The binder covers a target surface made of short helices, the loops around them and a small part of a strand, where exposed nonpolar side chains lie among charged groups and accessible backbone. The target is a bacterial MaoC-like domain-containing protein, possibly a single domain of it, and the binder is a 71-residue minibinder. All structures and binding effects described here come from computational prediction, not from laboratory measurement.

Target sequence: MRVFNSVAEVVGCVGEEIGVSEWLSIDQDRINDFADATGDHQWIHIDPARTESELGMSTIAHGFLTLSLVPMLTSQIQTISSVTRGINYGTNKVRFTNMVPVNSRVRAKTKLIEATPKAGGMQLISEVSIEIEGQERPAMVAETVSIVFE

Starting binder sequence: GLVDKSKYSPKFVEHYDALMAALAKIPDGSGVNEEDLKKYLAERGQEKAFELYQVLPQYFSPEELVEEAKQ

In the starting model, the binder's first helix and the preceding loop lie against target Leu55, Gly56 and Met57. Its third helix runs from target Trp43, Ile44 and Glu54 to the region around Phe96 and Met99, and the residues just beyond it reach target Arg137. Each trial makes a substitution in the current lead, initially the starting design, and is compared with that lead.

In trial 1, Phe12 to Tyr in the binder's first helix is expected to lower affinity for the target. Both rings rest against target Gly56 and Met57, but with tyrosine present, binder Glu51 loses contact with target Trp43 and Leu55. The added hydroxyl finds no hydrogen-bond partner on the target and may fit poorly in this largely nonpolar spot. Phe12 stays.

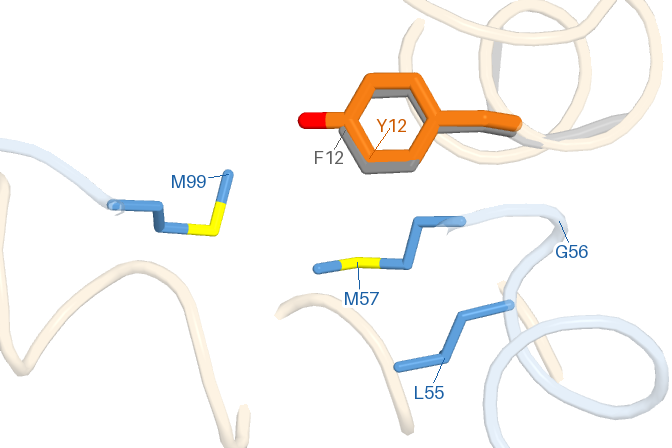
Phe12 to Tyr with target Leu55, Gly56, Met57 and Met99, showing the old side chain in gray, the new one in orange and target residues in blue. Dashes in these pictures mark polar contacts in a single prediction; the text follows the consensus of the predictions, so the two can differ.

In trial 2, changing Asn33 to Ser in a binder loop leaves predicted binding essentially as it was. Neither residue makes a lasting contact with the target, so exchanging one small polar side chain for another plausibly matters little. The substitution is not kept.

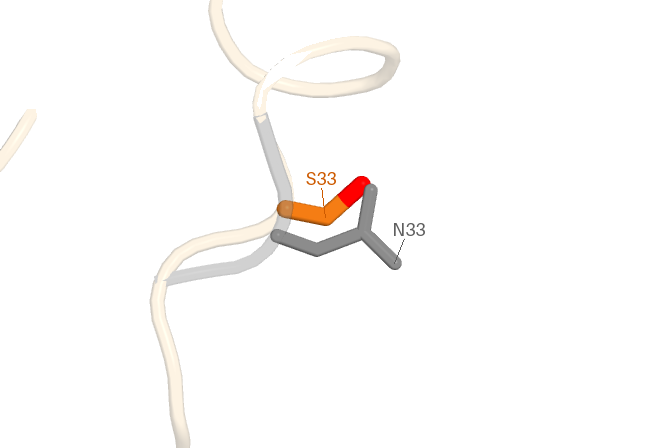
Asn33 to Ser, with no target residue near enough to be drawn.

Trial 3 assesses Leu52 to Tyr in the binder's third helix, and its predicted binding is weaker than that of the current lead. Tyrosine retains leucine's contact with target Leu55 and adds a hydrogen bond to that residue's backbone, while binder Lys48 gains one to the backbone of target Glu54. However, binder His15 and Glu51 both lose target Leu55, and Glu51 also loses target Trp43. The larger ring appears to disturb the surrounding fit more than the new bonds can repay, and Leu52 stays.

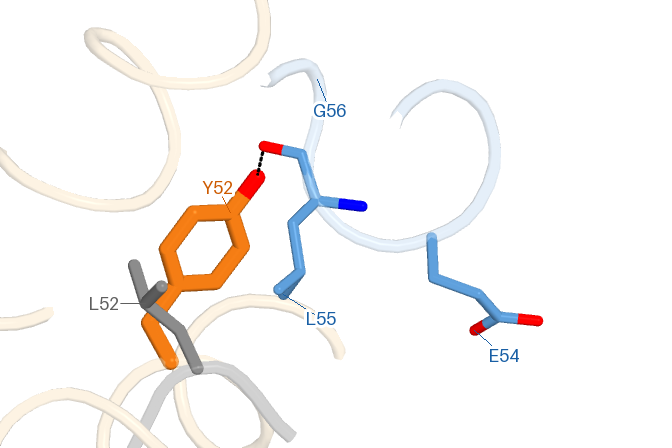
Leu52 to Tyr with target Glu54, Leu55 and Gly56.

In trial 4, the modeled complex suggests that binder Leu52 to Glu greatly loosens binding. The variant cannot be placed on the target with confidence, so its contacts are unknown. A likely cause is the cost of putting a carboxylate against nonpolar target Leu55, where leucine previously sat. The substitution is rejected.

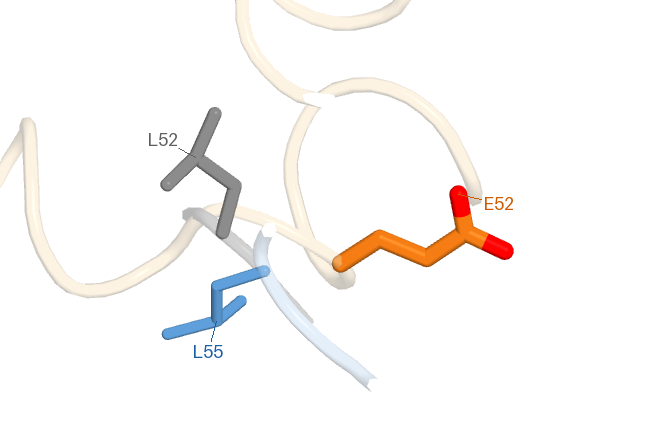
Leu52 to Glu with target Leu55.

In trial 5, for the binder carrying Leu52 to Ile, predicted association is disfavored relative to the current lead. Isoleucine only grazes target Leu55, and binder His15 and Glu51 lose the same contacts as with tyrosine. Isoleucine is as large and as nonpolar as leucine but branches nearer the backbone, which suggests that shape matters here as well as hydrophobicity. Leu52 is again retained.

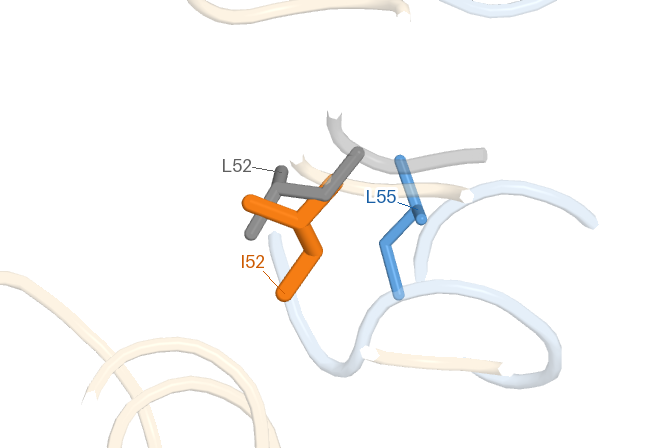
Leu52 to Ile with target Leu55.

In trial 6, carrying Gln58 to Met in its third helix, the binder is predicted to attach about as firmly as before. Glutamine lightly brushes target Gln42 and Phe96, whereas methionine settles against target Ile44. The nonpolar pairing is chemically reasonable but brings no evident gain, and Gln58 stays.

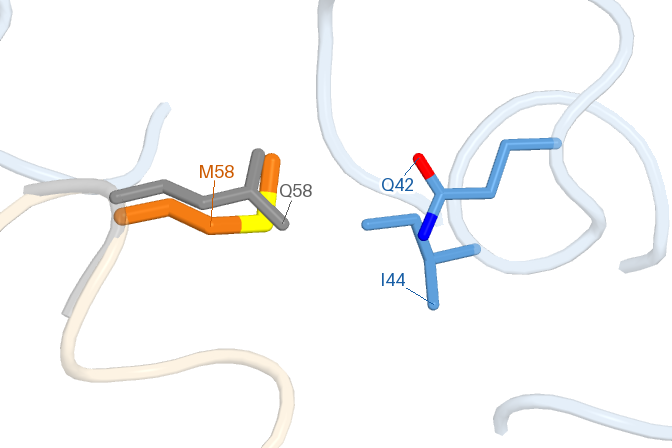
Gln58 to Met with target Gln42 and Ile44.

In trial 7, Leu2 to Tyr in the binder's N-terminal loop is expected to leave affinity intact. Both side chains make only marginal contact with target Arg137, so the position seems too peripheral for a ring to help. Binder Lys48 gains a hydrogen bond to the backbone of target Ser53 without apparent benefit. The current lead is unchanged.

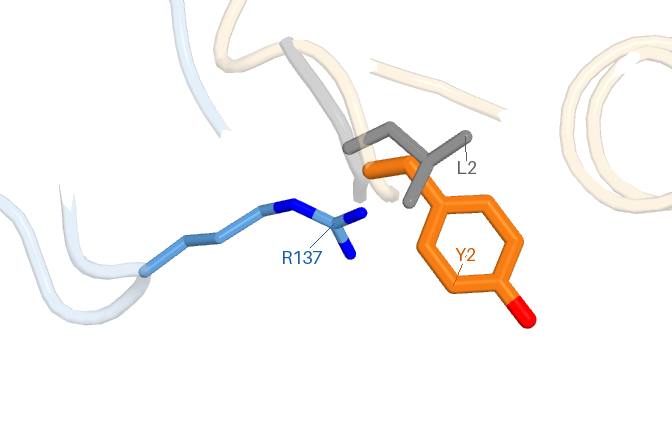
Leu2 to Tyr with target Arg137.

In trial 8, replacing Lys11 with Arg in the binder's first helix leaves modeled binding much as it was. Lysine lies against target Gly56, whereas arginine hydrogen-bonds to the backbone of target Glu52 and Ser53 and forms a salt bridge with Glu52. Binder Glu51 meanwhile loses target Trp43. The new polar bonds may do little more than replace bonds to water, and Lys11 stays.

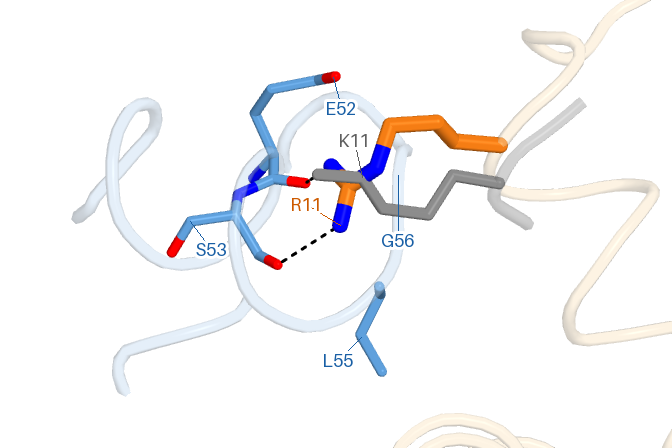
Lys11 to Arg with target Glu52, Ser53, Leu55 and Gly56.

Trial 9 examines Lys48 to Asn in the binder's third helix, and its predicted binding is stronger than that of the current lead. Lysine lies against target Glu54 and forms a salt bridge with it. Asparagine keeps the close contact but trades the salt bridge for a hydrogen bond to the Glu54 backbone, and binder His15 gains a bond to that backbone too. The short amide may help both helices settle onto this segment, although the contacts alone do not establish the cause. This variant becomes the current lead.

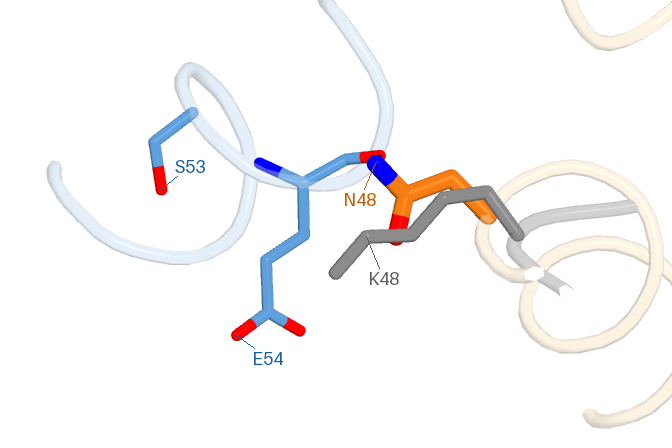
Lys48 to Asn with target Ser53 and Glu54.

In trial 10, the model suggests that Glu51 to Leu in the binder's third helix does not appreciably change binding. In the current lead, Glu51 touches target Trp43 and Leu55 and forms a salt bridge with target Arg50, but it also sits near the like charge of target Glu54. Leucine simply rests against Glu54. Relief of repulsion may offset the lost contacts, and Glu51 is retained.

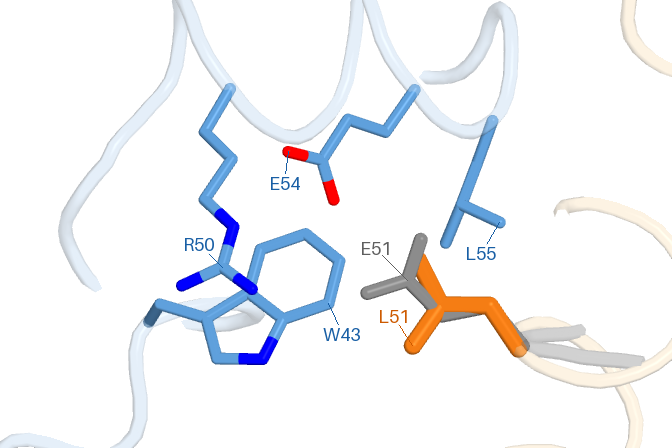
Glu51 to Leu with target Trp43, Arg50, Glu54 and Leu55.

In trial 11, for the binder carrying Pro57 to Val in its third helix, predicted association is favored over the current lead. Neither residue has a persistent target contact. Elsewhere, binder Lys11 gains a hydrogen bond to the backbone of target Ser53, while binder Tyr8 loses target Met99 and binder Leu52 loses target Leu55. These shifts do not readily explain the gain. Valine restores the backbone NH that proline lacks, so it may act indirectly by making the helix more regular. The current lead now carries Asn48 and Val57.

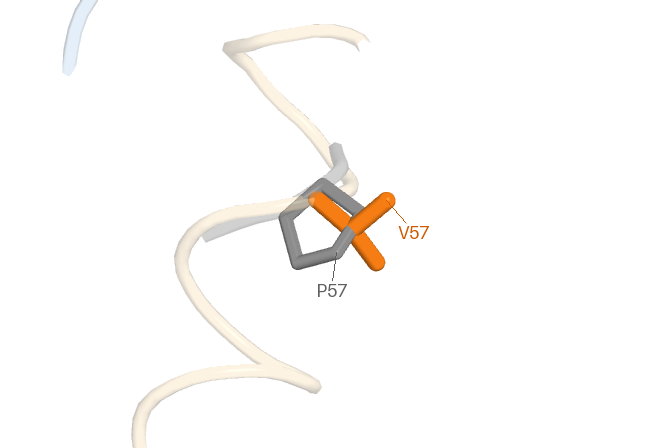
Pro57 to Val, with no target residue within drawing range.

In trial 12, carrying Glu51 to Pro, the binder is predicted to attach less firmly. Proline gives up the contacts with target Trp43 and Arg50 and scarcely reaches target Leu55. Binder Asn48 also loses both its packing and its hydrogen bond with target Glu54, and binder Lys11 loses a bond to the backbone of target Glu52. Proline probably distorts the helix that positions Asn48, and the substitution is rejected.

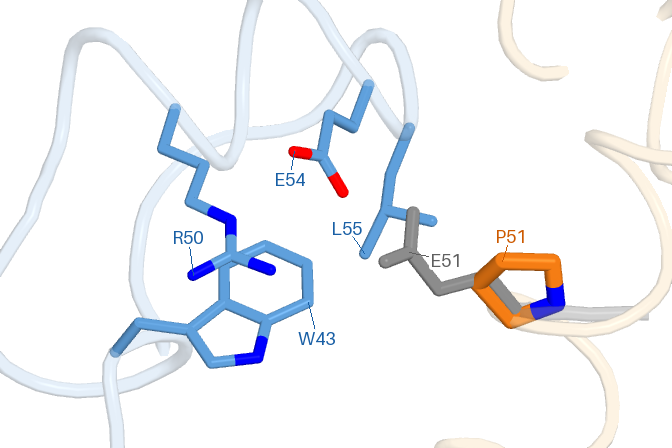
Glu51 to Pro with target Trp43, Arg50, Glu54 and Leu55.

In trial 13, Asn48 to Arg in the binder is expected to leave affinity about the same. Arginine stays against target Glu54 and replaces the backbone hydrogen bond with a salt bridge, so that hydrogen bond appears dispensable. Lysine made the same kinds of contact as arginine yet fared worse than asparagine in an earlier lead, a difference the contacts do not explain. Asn48 stays.

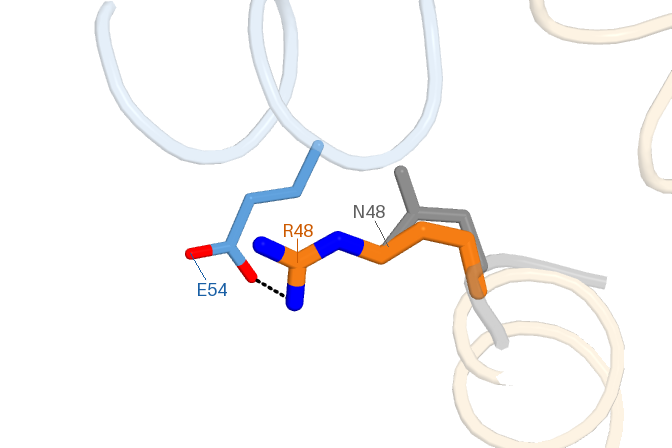
Asn48 to Arg with target Glu54.

In trial 14, changing binder Glu51 to Gly leaves predicted binding largely as it was. Glycine makes only a faint contact with target Leu55, losing both the salt bridge to target Arg50 and the repulsion from target Glu54. With leucine also tolerated, the glutamate side chain seems to contribute little overall, which supports a backbone explanation for the proline result. The current lead keeps Glu51.

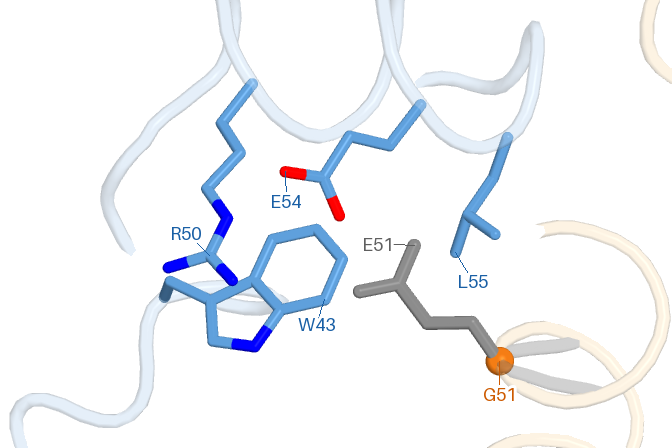
Glu51 to Gly with target Trp43, Arg50, Glu54 and Leu55.

Trial 15 assesses Tyr59 to Thr in the binder's third helix, and its predicted binding is weaker than that of the current lead. Tyrosine spans target Ile60, Phe96, Asn98 and Met99, whereas threonine reaches only target Thr97 and Asn98. Binder Gln58 gains a hydrogen bond to target Gln42, but this apparently cannot make up for uncovering the nonpolar patch. Tyr59 stays.

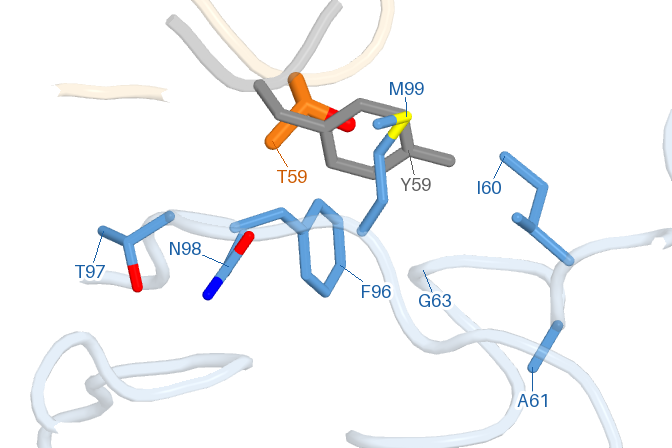
Tyr59 to Thr with target residues including Ile60, Phe96, Thr97, Asn98 and Met99.

In trial 16, the modeled complex suggests that binder Phe12 to Leu loosens binding. Leucine still meets target Gly56 and Met57, and both it and binder Lys11 now touch target Leu55. However, binder Tyr8 loses target Met57 and binder Glu51 loses target Leu55. Together with the tyrosine result, this suggests that a flat, wholly nonpolar ring best suits the glycine-containing surface. Phe12 is retained.

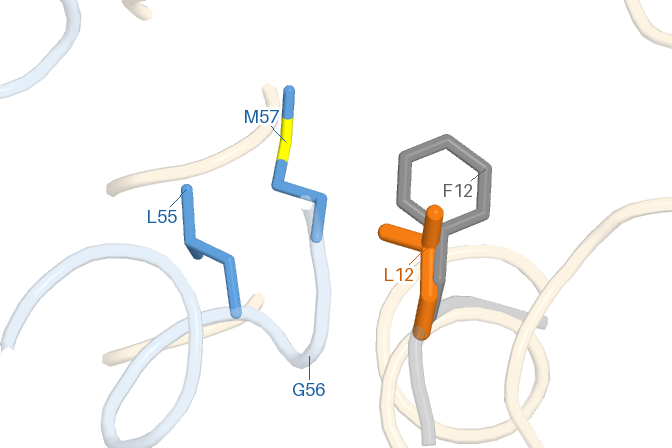
Phe12 to Leu with target Leu55, Gly56 and Met57.

In trial 17, for the binder carrying Leu56 to Tyr in its third helix, predicted association is disfavored relative to the current lead. Both residues lie against target Met99. Binder Leu52 regains target Leu55 and the backbone of binder Tyr59 hydrogen-bonds to target Arg137, but binder Tyr8 loses target Met57. The bulkier ring may crowd its neighbors, though these mixed changes give no clear cause. Leu56 stays.

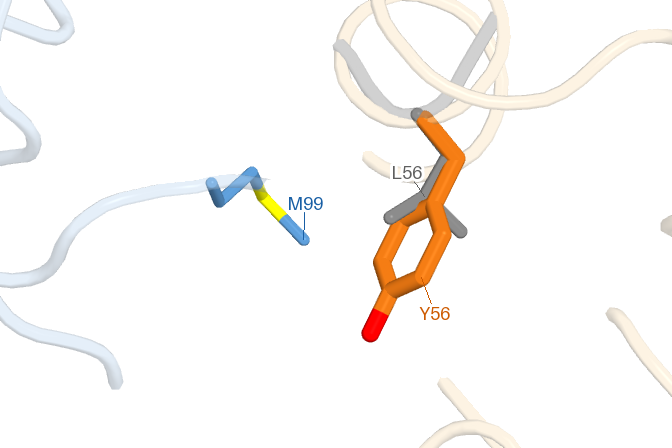
Leu56 to Tyr with target Met99.

The best design overall carries Lys48 to Asn and Pro57 to Val. It is predicted to bind far better than the starting design, and its interface is modeled with confidence.

Final binder sequence: GLVDKSKYSPKFVEHYDALMAALAKIPDGSGVNEEDLKKYLAERGQENAFELYQVLVQYFSPEELVEEAKQ

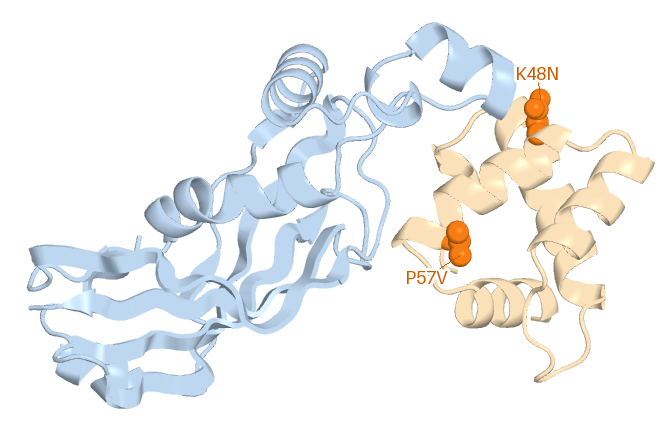
The whole final complex, with the target in pale blue, the binder in pale orange and the side chains that differ from the start as orange spheres.

Against this target, the predictions favor closely fitted nonpolar side chains: binder Phe12 over target Gly56 and Met57, binder Leu56 against target Met99, and the large ring of binder Tyr59 across target Ile60, Phe96, Asn98 and Met99. Leucine is also preferred at binder position 52, although its contact with target Leu55 does not persist in the final model.

The target backbone from Glu52 to Gly56 offers hydrogen bonds to binder Ser9, Lys11, His15 and Asn48. At binder position 48, asparagine is favored over lysine, and arginine does about as well as asparagine. Valine is favored over proline at binder position 57, while positions 2, 11, 33, 51 and 58 show some tolerance. Binder Val55 on target Ile44, and binder Phe60 and Glu64 at target Arg137, also contribute contacts but remain untested.

The predictions argue against proline at binder positions 51 and 57, tyrosine at 12, 52 or 56, the smaller replacements tried at 12 and 59, isoleucine at 52, and above all a negative charge at 52. Extra hydrogen bonds or salt bridges do not by themselves ensure better predicted binding.